A tryptophan on a β-strand is the most distinctive residue of the site considered here, on the antibiotic biosynthesis monooxygenase of an Anaerolineales bacterium. The site also includes aspartates on a strand and a loop, and a helical stretch bearing tyrosine, histidine, phenylalanine and methionine. A nanobody (VHH) against this surface was varied one mutant at a time, each made from the best design so far, called the current lead. The structures and the effects on binding described below all came from computation rather than experiment.

The target sequence was: MYGTIAKVTAQPDKIEALRALAARLELAPGQIARYVYRMDANPQEYMLVAVFENRAAYQANATSPAQHKRFMELRSLLTADPEWHDGDIVDSQVQ

The starting nanobody was: QVQLVESGGGLVQPGGSLRLSCAASGFTFSEYVMGWFRQDPGKEREFVAALSWDGSTAAYADSVKGRFTISRDNAKNTLYLQMNNPKPEDTAVYYCARGPPGNPYRRREYYPYWGQGTQVTVSS

Here is the predicted structure of the unmutated complex.
């Protein structure tokens, strides 16, 4: 499995819009899971966790027109570019 | 149609400087991450630098940090690479590449569109 952990900071007046965007987005092809953390230390900061089957599925989504549209919508709600942390998922356990 | 045209390559002395330019057309330049890669003969293209759509976030290969600066002028649809203090190992063909809109990815597989390249030669 492969994915990213992205820190994003919502504009103060766009927090509800960010949460609404997250709630309506479906998983992309080859995406296994998505987790959206609202950080305890700063409620405008969110960690967006994306989990894909493999690096190839992650790359295919990253270069897709559908992801382009999704990112343009997300970017409009943020104070700055996301901080991206891409990597292999070397251990996981789910029930 | 997407076009990327590099220019500004040539011969440079070690410790000198050179600025590469990439003229972009056929797409909305300000929506995309842009990157610079380089290639030695017989090797795969290697990452040099990438820059977010508004120029606020840059990623650099460790080998060029502190020496090279990536920048863009969205009004002119142009990407730049300022090469300060170049070394003989920086000799390569330099390519401009268009990435996705968000992440300044370091891997060439995220960049579907490429220019023809410009040769940079650092004399020893």

Residues are numbered sequentially along each chain, not by an antibody scheme. In the starting model, the nanobody's CDR1 loop lay against target His68 and Met72, and CDR2 gathered around target Asp81. CDR3 reached from the helical surface to target Trp84 and Asp86.

The first mutant was Ser52→Thr/Tyr105→Glu. Ser52, in CDR2, had been hydrogen-bonded to target Asp81, while Tyr105, in CDR3, had rested on target Tyr58 and Ala62 and formed a hydrogen bond with the former. Assessed against the target, the mutant showed a large loss in predicted affinity and was set aside. It could not be placed reliably on the site. A branched side chain may have crowded position 52, or a carboxylate may have been a poor substitute for an aromatic ring, but the two effects could not be separated.

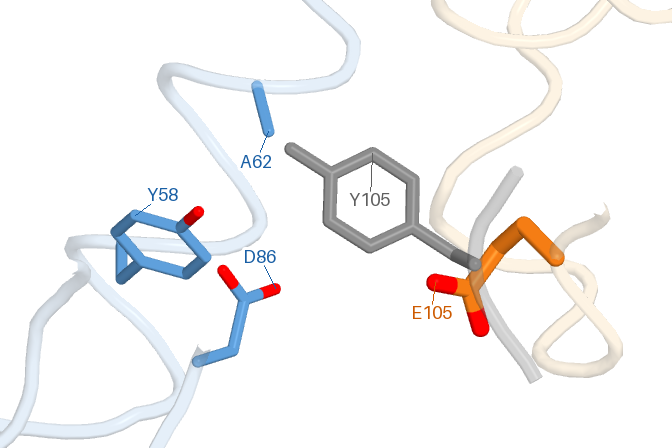
Tyr105→Glu is shown with the old side chain in gray, the new one in orange, and target Tyr58, Ala62 and Asp86 in blue. The close-ups each come from a single predicted structure, whose polar contacts are dashed; the description keeps to bonds found in a majority of the models.

Ser52→Lys changed the serine alone, offering a positive charge in place of the hydroxyl that had bonded to target Asp81. Owing to this change, the modelled interaction was severely undermined, and the starting design remained the current lead. No dependable binding arrangement emerged. Lysine can pair with aspartate, but only if its long side chain has room, which this position probably lacked.

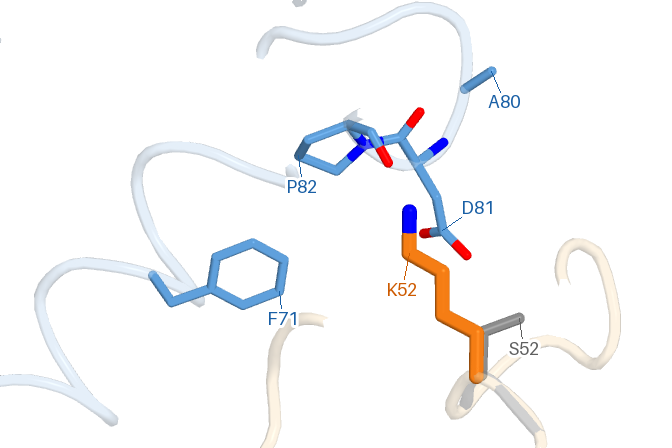
Ser52→Lys is laid onto the earlier design's pose, beside target Phe71, Asp81 and Pro82.

Pro101→Ala/Arg107→Gln altered CDR3. Pro101 had lain against target His68 and Phe71, and Arg107 against target Arg55, bringing like charges together. When the pair was introduced, predicted binding improved, and the mutant became the current lead. Ala101 kept the proline's partners, whereas Gln107 made no lasting contact with the target. Relief of charge repulsion was a plausible cause, although alanine may also have let the loop relax, and neither change was tested alone.

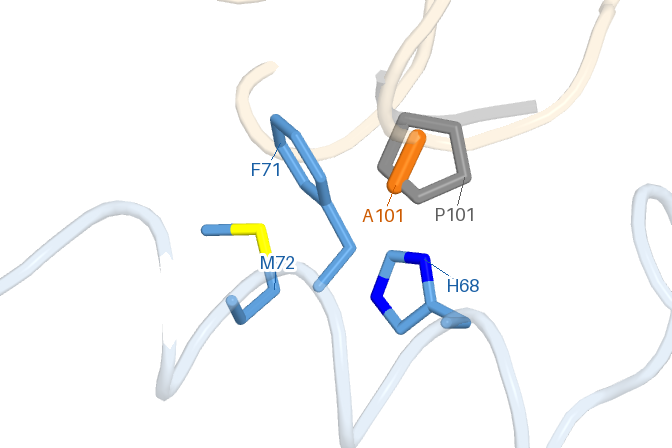
Pro101→Ala is shown with target His68, Phe71 and Met72.

Tyr105→Arg replaced the phenol that had bonded to target Tyr58 and covered both it and Ala62. The sequence containing arginine was predicted to bind far more loosely and was dropped. Its position on the target was uncertain. Together with the earlier glutamate mutant, this suggested that the patch suited a neutral ring better than a charge of either sign.

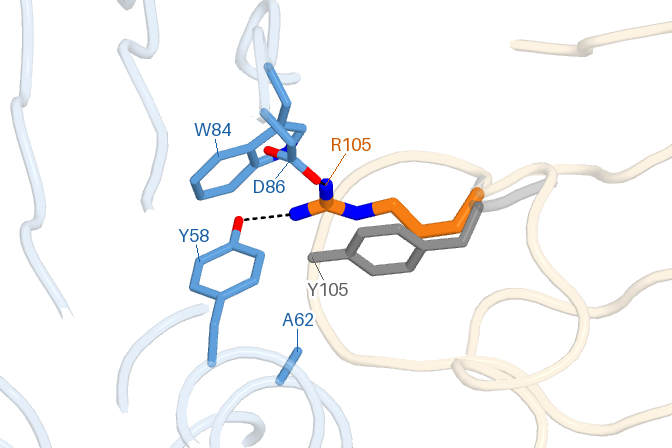
Tyr105→Arg is shown with target Tyr58, Ala62, Trp84 and Asp86.

Asn103→His concerned a CDR3 residue that, in the current lead, leaned on target Trp84 without its original hydrogen bond to target Asp86. This mutant registered a gain in computed affinity and was carried forward. His103 lay against both residues and hydrogen-bonded to Asp86, and the backbone of the neighbouring binder residue Gly102 gained a hydrogen bond to Trp84. An imidazole offers a flat face and a hydrogen-bond donor in one compact group, which probably suited a spot where an indole adjoins a carboxylate.

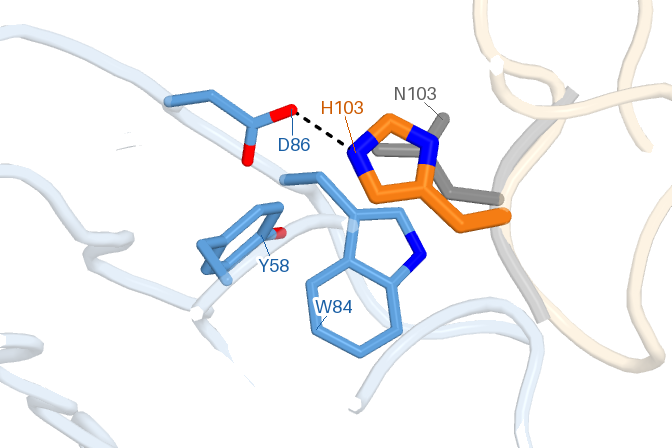
Asn103→His is shown with target Tyr58, Trp84 and Asp86.

Pro112→Ile lay farther along CDR3, where the proline had made no persistent contact with the target. Through this change the modelled interaction was reinforced, and the isoleucine joined the current lead. Ile112 reached target Thr63, and binder Pro100 settled against target Ala62, although binder Ala101 drew away from target His68. The branched hydrocarbon side chain seemed to extend the nonpolar contact along the helical surface.

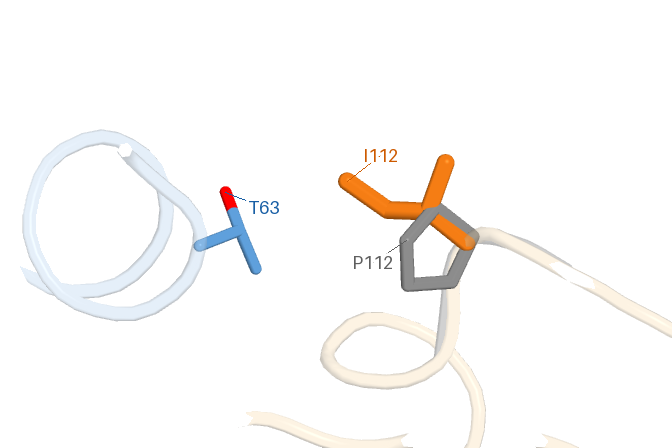
Pro112→Ile is shown with target Thr63.

Ser52→Gln put a longer, neutral side chain in place of the CDR2 serine, which by now just grazed target Asp81. When it was introduced into the current lead, predicted binding was greatly weakened, so serine stayed. No trustworthy complex was obtained. Since glutamine fared as lysine had, size seemed a likelier difficulty than charge, and the small serine may have helped its own loop hold its shape.

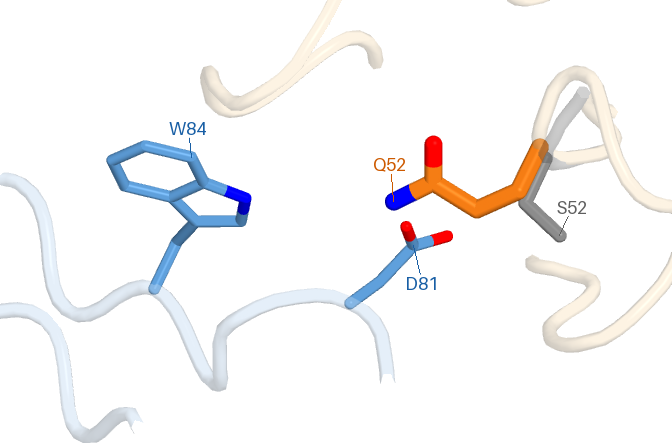
Ser52→Gln is laid onto the earlier design's pose, beside target Asp81 and Trp84.

Glu31→Asp shortened an acidic CDR1 residue that had hydrogen-bonded to target His68 and touched target Met72. The sequence containing aspartate was expected to bind about as tightly as before, and the current lead was retained. Asp31 still met Met72 but lost the bond to His68, and a salt bridge between binder Asp54 and target Arg75 also disappeared. Those polar links apparently contributed little on balance, as is common where water competes for them.

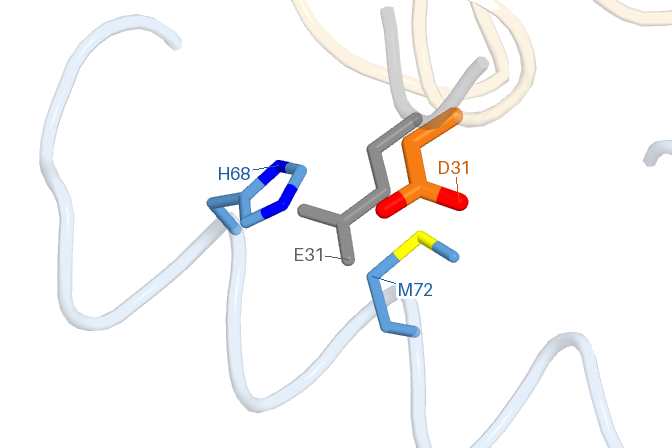
Glu31→Asp is shown with target His68 and Met72.

Ala101→Leu/His103→Tyr enlarged two CDR3 side chains. Ala101 had touched target Phe71, and His103 had lain on target Trp84 and Asp86, bonding to the latter. Evaluated against the target, the mutant showed a steep fall in predicted affinity and was discarded. It had no well-defined placement from which to read new contacts. Either residue might have overfilled its space, and tyrosine might have missed the bond to Asp86, but neither could be singled out.

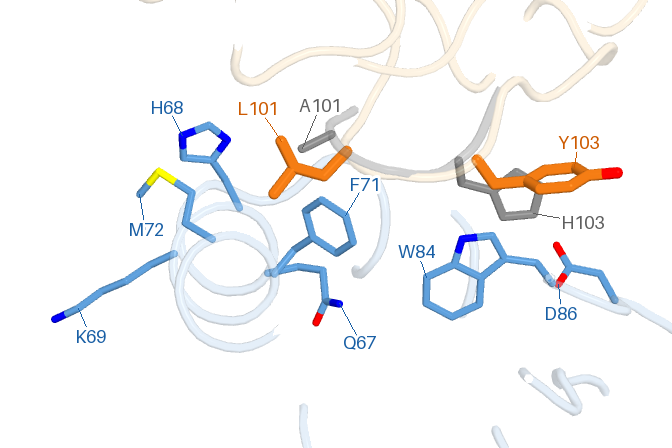
Ala101→Leu/His103→Tyr is shown with target residues including His68, Phe71, Trp84 and Asp86.

Trp53→Gln/Gly102→Met spanned CDR2 and CDR3. Trp53 had rested against target Arg75 and bonded to target Asp81, while Gly102 had bonded through its backbone to target Trp84. As a result of these changes, the computed interaction was badly undermined, and neither was kept. Gln53 made a backbone hydrogen bond to Asp81 but left Arg75. Met102 preserved the bond to Trp84 and pressed against target Ala62, Gln67 and Trp84. Elsewhere, binder Tyr32 and Asp54 gained hydrogen bonds to target His68 and Asp81 respectively, and binder Pro100 parted from Ala62. These contacts did not explain so large a loss, which may have reflected loop strain without the glycine or the removal of the indole.

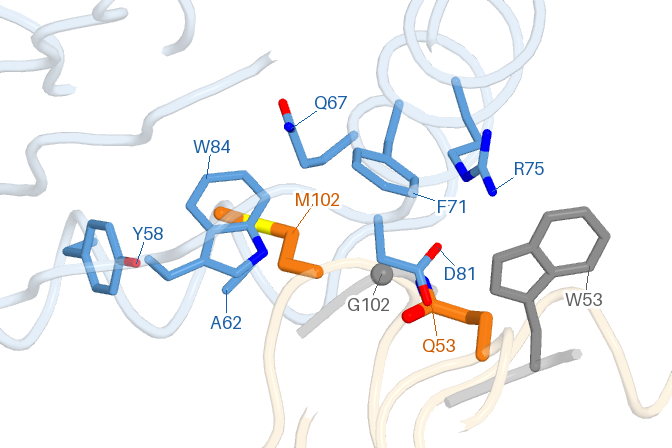
Trp53→Gln/Gly102→Met is shown with target residues including Ala62, Gln67, Arg75, Asp81 and Trp84.

Pro104→Ile replaced a CDR3 proline that had no regular partner on the target. With this change in place, predicted binding improved, and the mutant became the current lead. Ile104 found no regular partner either. Moreover, binder Trp53 lost its contacts with target Arg75 and Asp81, and binder Asp54 lost its salt bridge to Arg75. The contacts therefore did not account for the gain. One possibility was that removing the proline's backbone constraint let the neighbouring residues sit more comfortably.

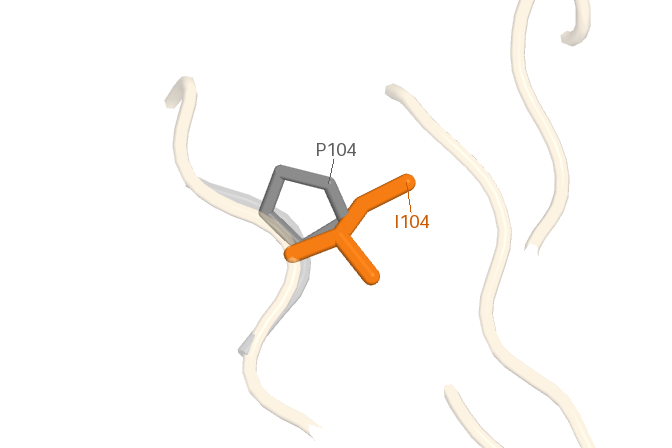
Pro104→Ile is shown with no target residue near enough to be drawn.

Tyr110→His exchanged one ring for another in CDR3, where the tyrosine had spread across target Tyr58, Gln59 and Ala62. The sequence containing histidine bound more loosely in the model and was not adopted. His110 kept Tyr58 and Gln59 but no longer reached Ala62, while binder Trp53 returned to target Arg75. The smaller, more polar ring probably covered this helical patch less well.

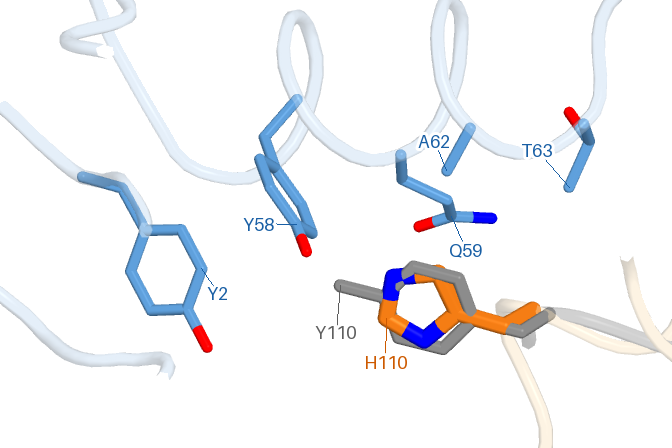
Tyr110→His is shown with target Tyr2, Tyr58, Gln59, Ala62 and Thr63.

His103→Pro replaced the imidazole that lay on target Trp84 and bonded to target Asp86. This mutant showed a loss in computed affinity, and histidine was retained. Pro103 still touched Trp84, but the bond to Asp86 was gone, as was the backbone bond from binder Gly102 to Trp84. Binder Trp53 regained target Arg75 and Asp81, and the backbone of binder Ala101 bonded to Arg75, without making up the difference. Hydrogen bonds to the strand thus appeared more valuable than those replacements.

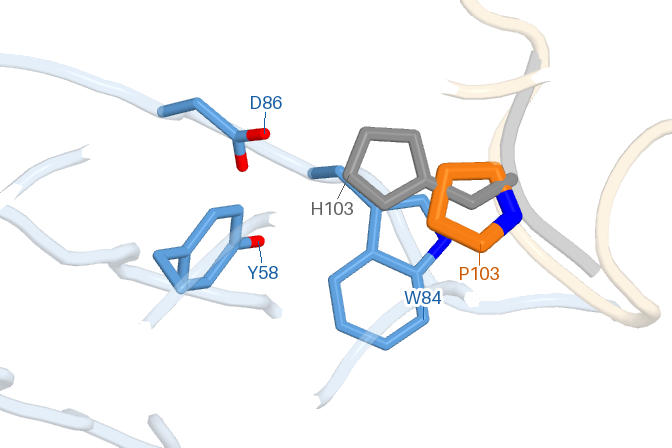
His103→Pro is shown with target Tyr58, Trp84 and Asp86.

Tyr32→Leu altered a CDR1 residue that both lay against target His68 and hydrogen-bonded to it. Because of this change, the predicted interaction was undermined, and the current lead stood. Leu32 still touched His68 but could not bond to it, and binder Glu31 no longer rested on that histidine, although binder Ala101 now did. Binder Trp53 regained its bond to target Asp81, while binder Asp54 came close to that like charge. The target histidine seemed to prefer a neighbour offering both a ring and a hydroxyl.

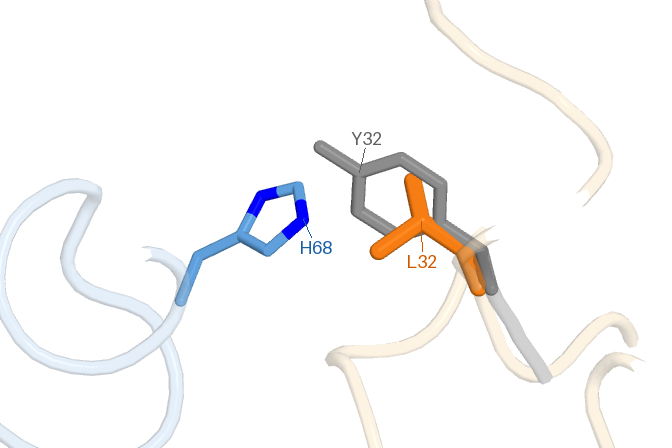
Tyr32→Leu is shown with target His68.

Tyr105→Arg was then tried in the newer background, where the tyrosine lightly brushed target Tyr58, Ala62 and Asp86. When it entered the current lead, modelled binding was again sharply weakened, and the change was rejected. The mutant found no convincing position on the site. Sparse contacts had not made the tyrosine dispensable, perhaps because it supported the shape of CDR3 or occupied a space ill suited to a charge.

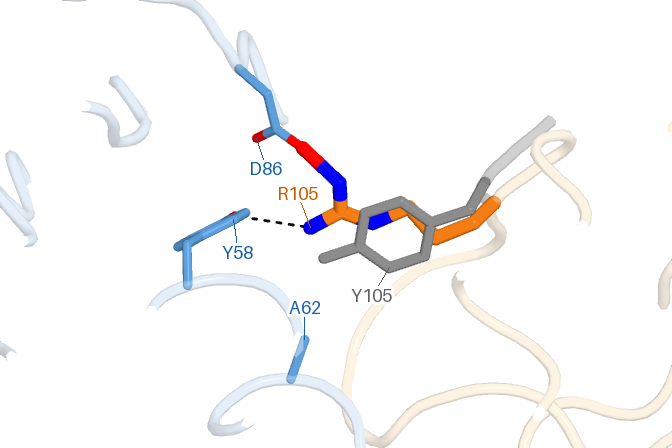
Tyr105→Arg is shown with target Tyr58, Ala62 and Asp86.

Tyr110→Asp put a short acidic side chain in place of the ring lying across target Tyr58, Gln59 and Ala62. The resulting sequence was predicted to bind much more loosely, and tyrosine was kept. The complex was too uncertain for contacts to be assigned. The order of tyrosine, then histidine, then aspartate suggested that this patch favored a broad, uncharged surface.

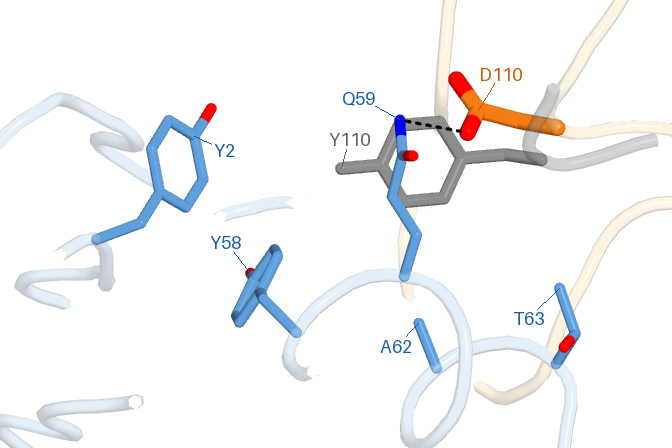
Tyr110→Asp is shown with target Tyr2, Tyr58, Gln59, Ala62 and Thr63.

The best design overall carried Pro101→Ala/Asn103→His/Pro104→Ile/Arg107→Gln/Pro112→Ile. It was predicted to bind far better than the starting nanobody, and its interface was modelled with confidence.

Its sequence was: QVQLVESGGGLVQPGGSLRLSCAASGFTFSEYVMGWFRQDPGKEREFVAALSWDGSTAAYADSVKGRFTISRDNAKNTLYLQMNNPKPEDTAVYYCARGPAGHIYRQREYYIYWGQGTQVTVSS

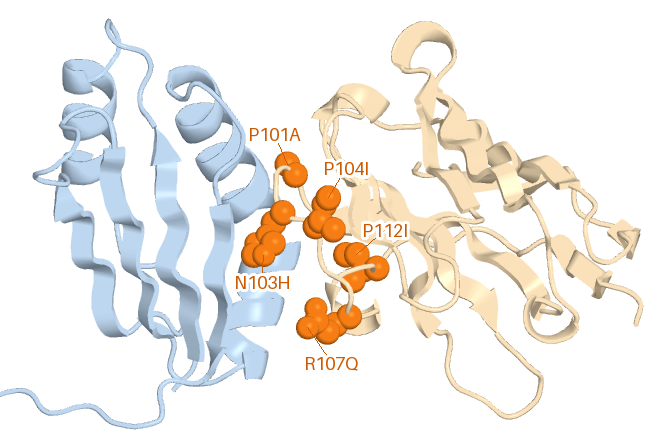
The whole final complex is shown with the target in pale blue, the binder in pale orange, and the side chains that differ from the start as orange spheres.

Taken together, the predictions favored an interface carried by CDR3 with support from CDR1. At the target's strand, they favored a compact hydrogen-bonding ring at binder position 103, where histidine met Trp84 and Asp86, alongside Gly102 with its backbone bond to Trp84. On the helical surface, they favored a large aromatic residue at 110 over target Tyr58, Gln59 and Ala62, and a branched nonpolar one at 112 against target Thr63, while alanine at 101 sufficed for target Phe71. In CDR1, tyrosine at 32 suited target His68, and either acidic residue served at 31 beside target Met72. Isoleucine was preferred to proline at 104, and serine at 52 and tyrosine at 105 were worth keeping, although none of these had a firm contact in the final complex.

The predictions disfavored long side chains at 52, charged replacements at 105 and 110, and side chains unable to hydrogen-bond at 32 and 103. Less certainly, because the changes came in pairs, they also argued against enlarging 101 and 103 together, against replacing Trp53 and Gly102 together, and against leaving a positive charge at 107 beside target Arg55.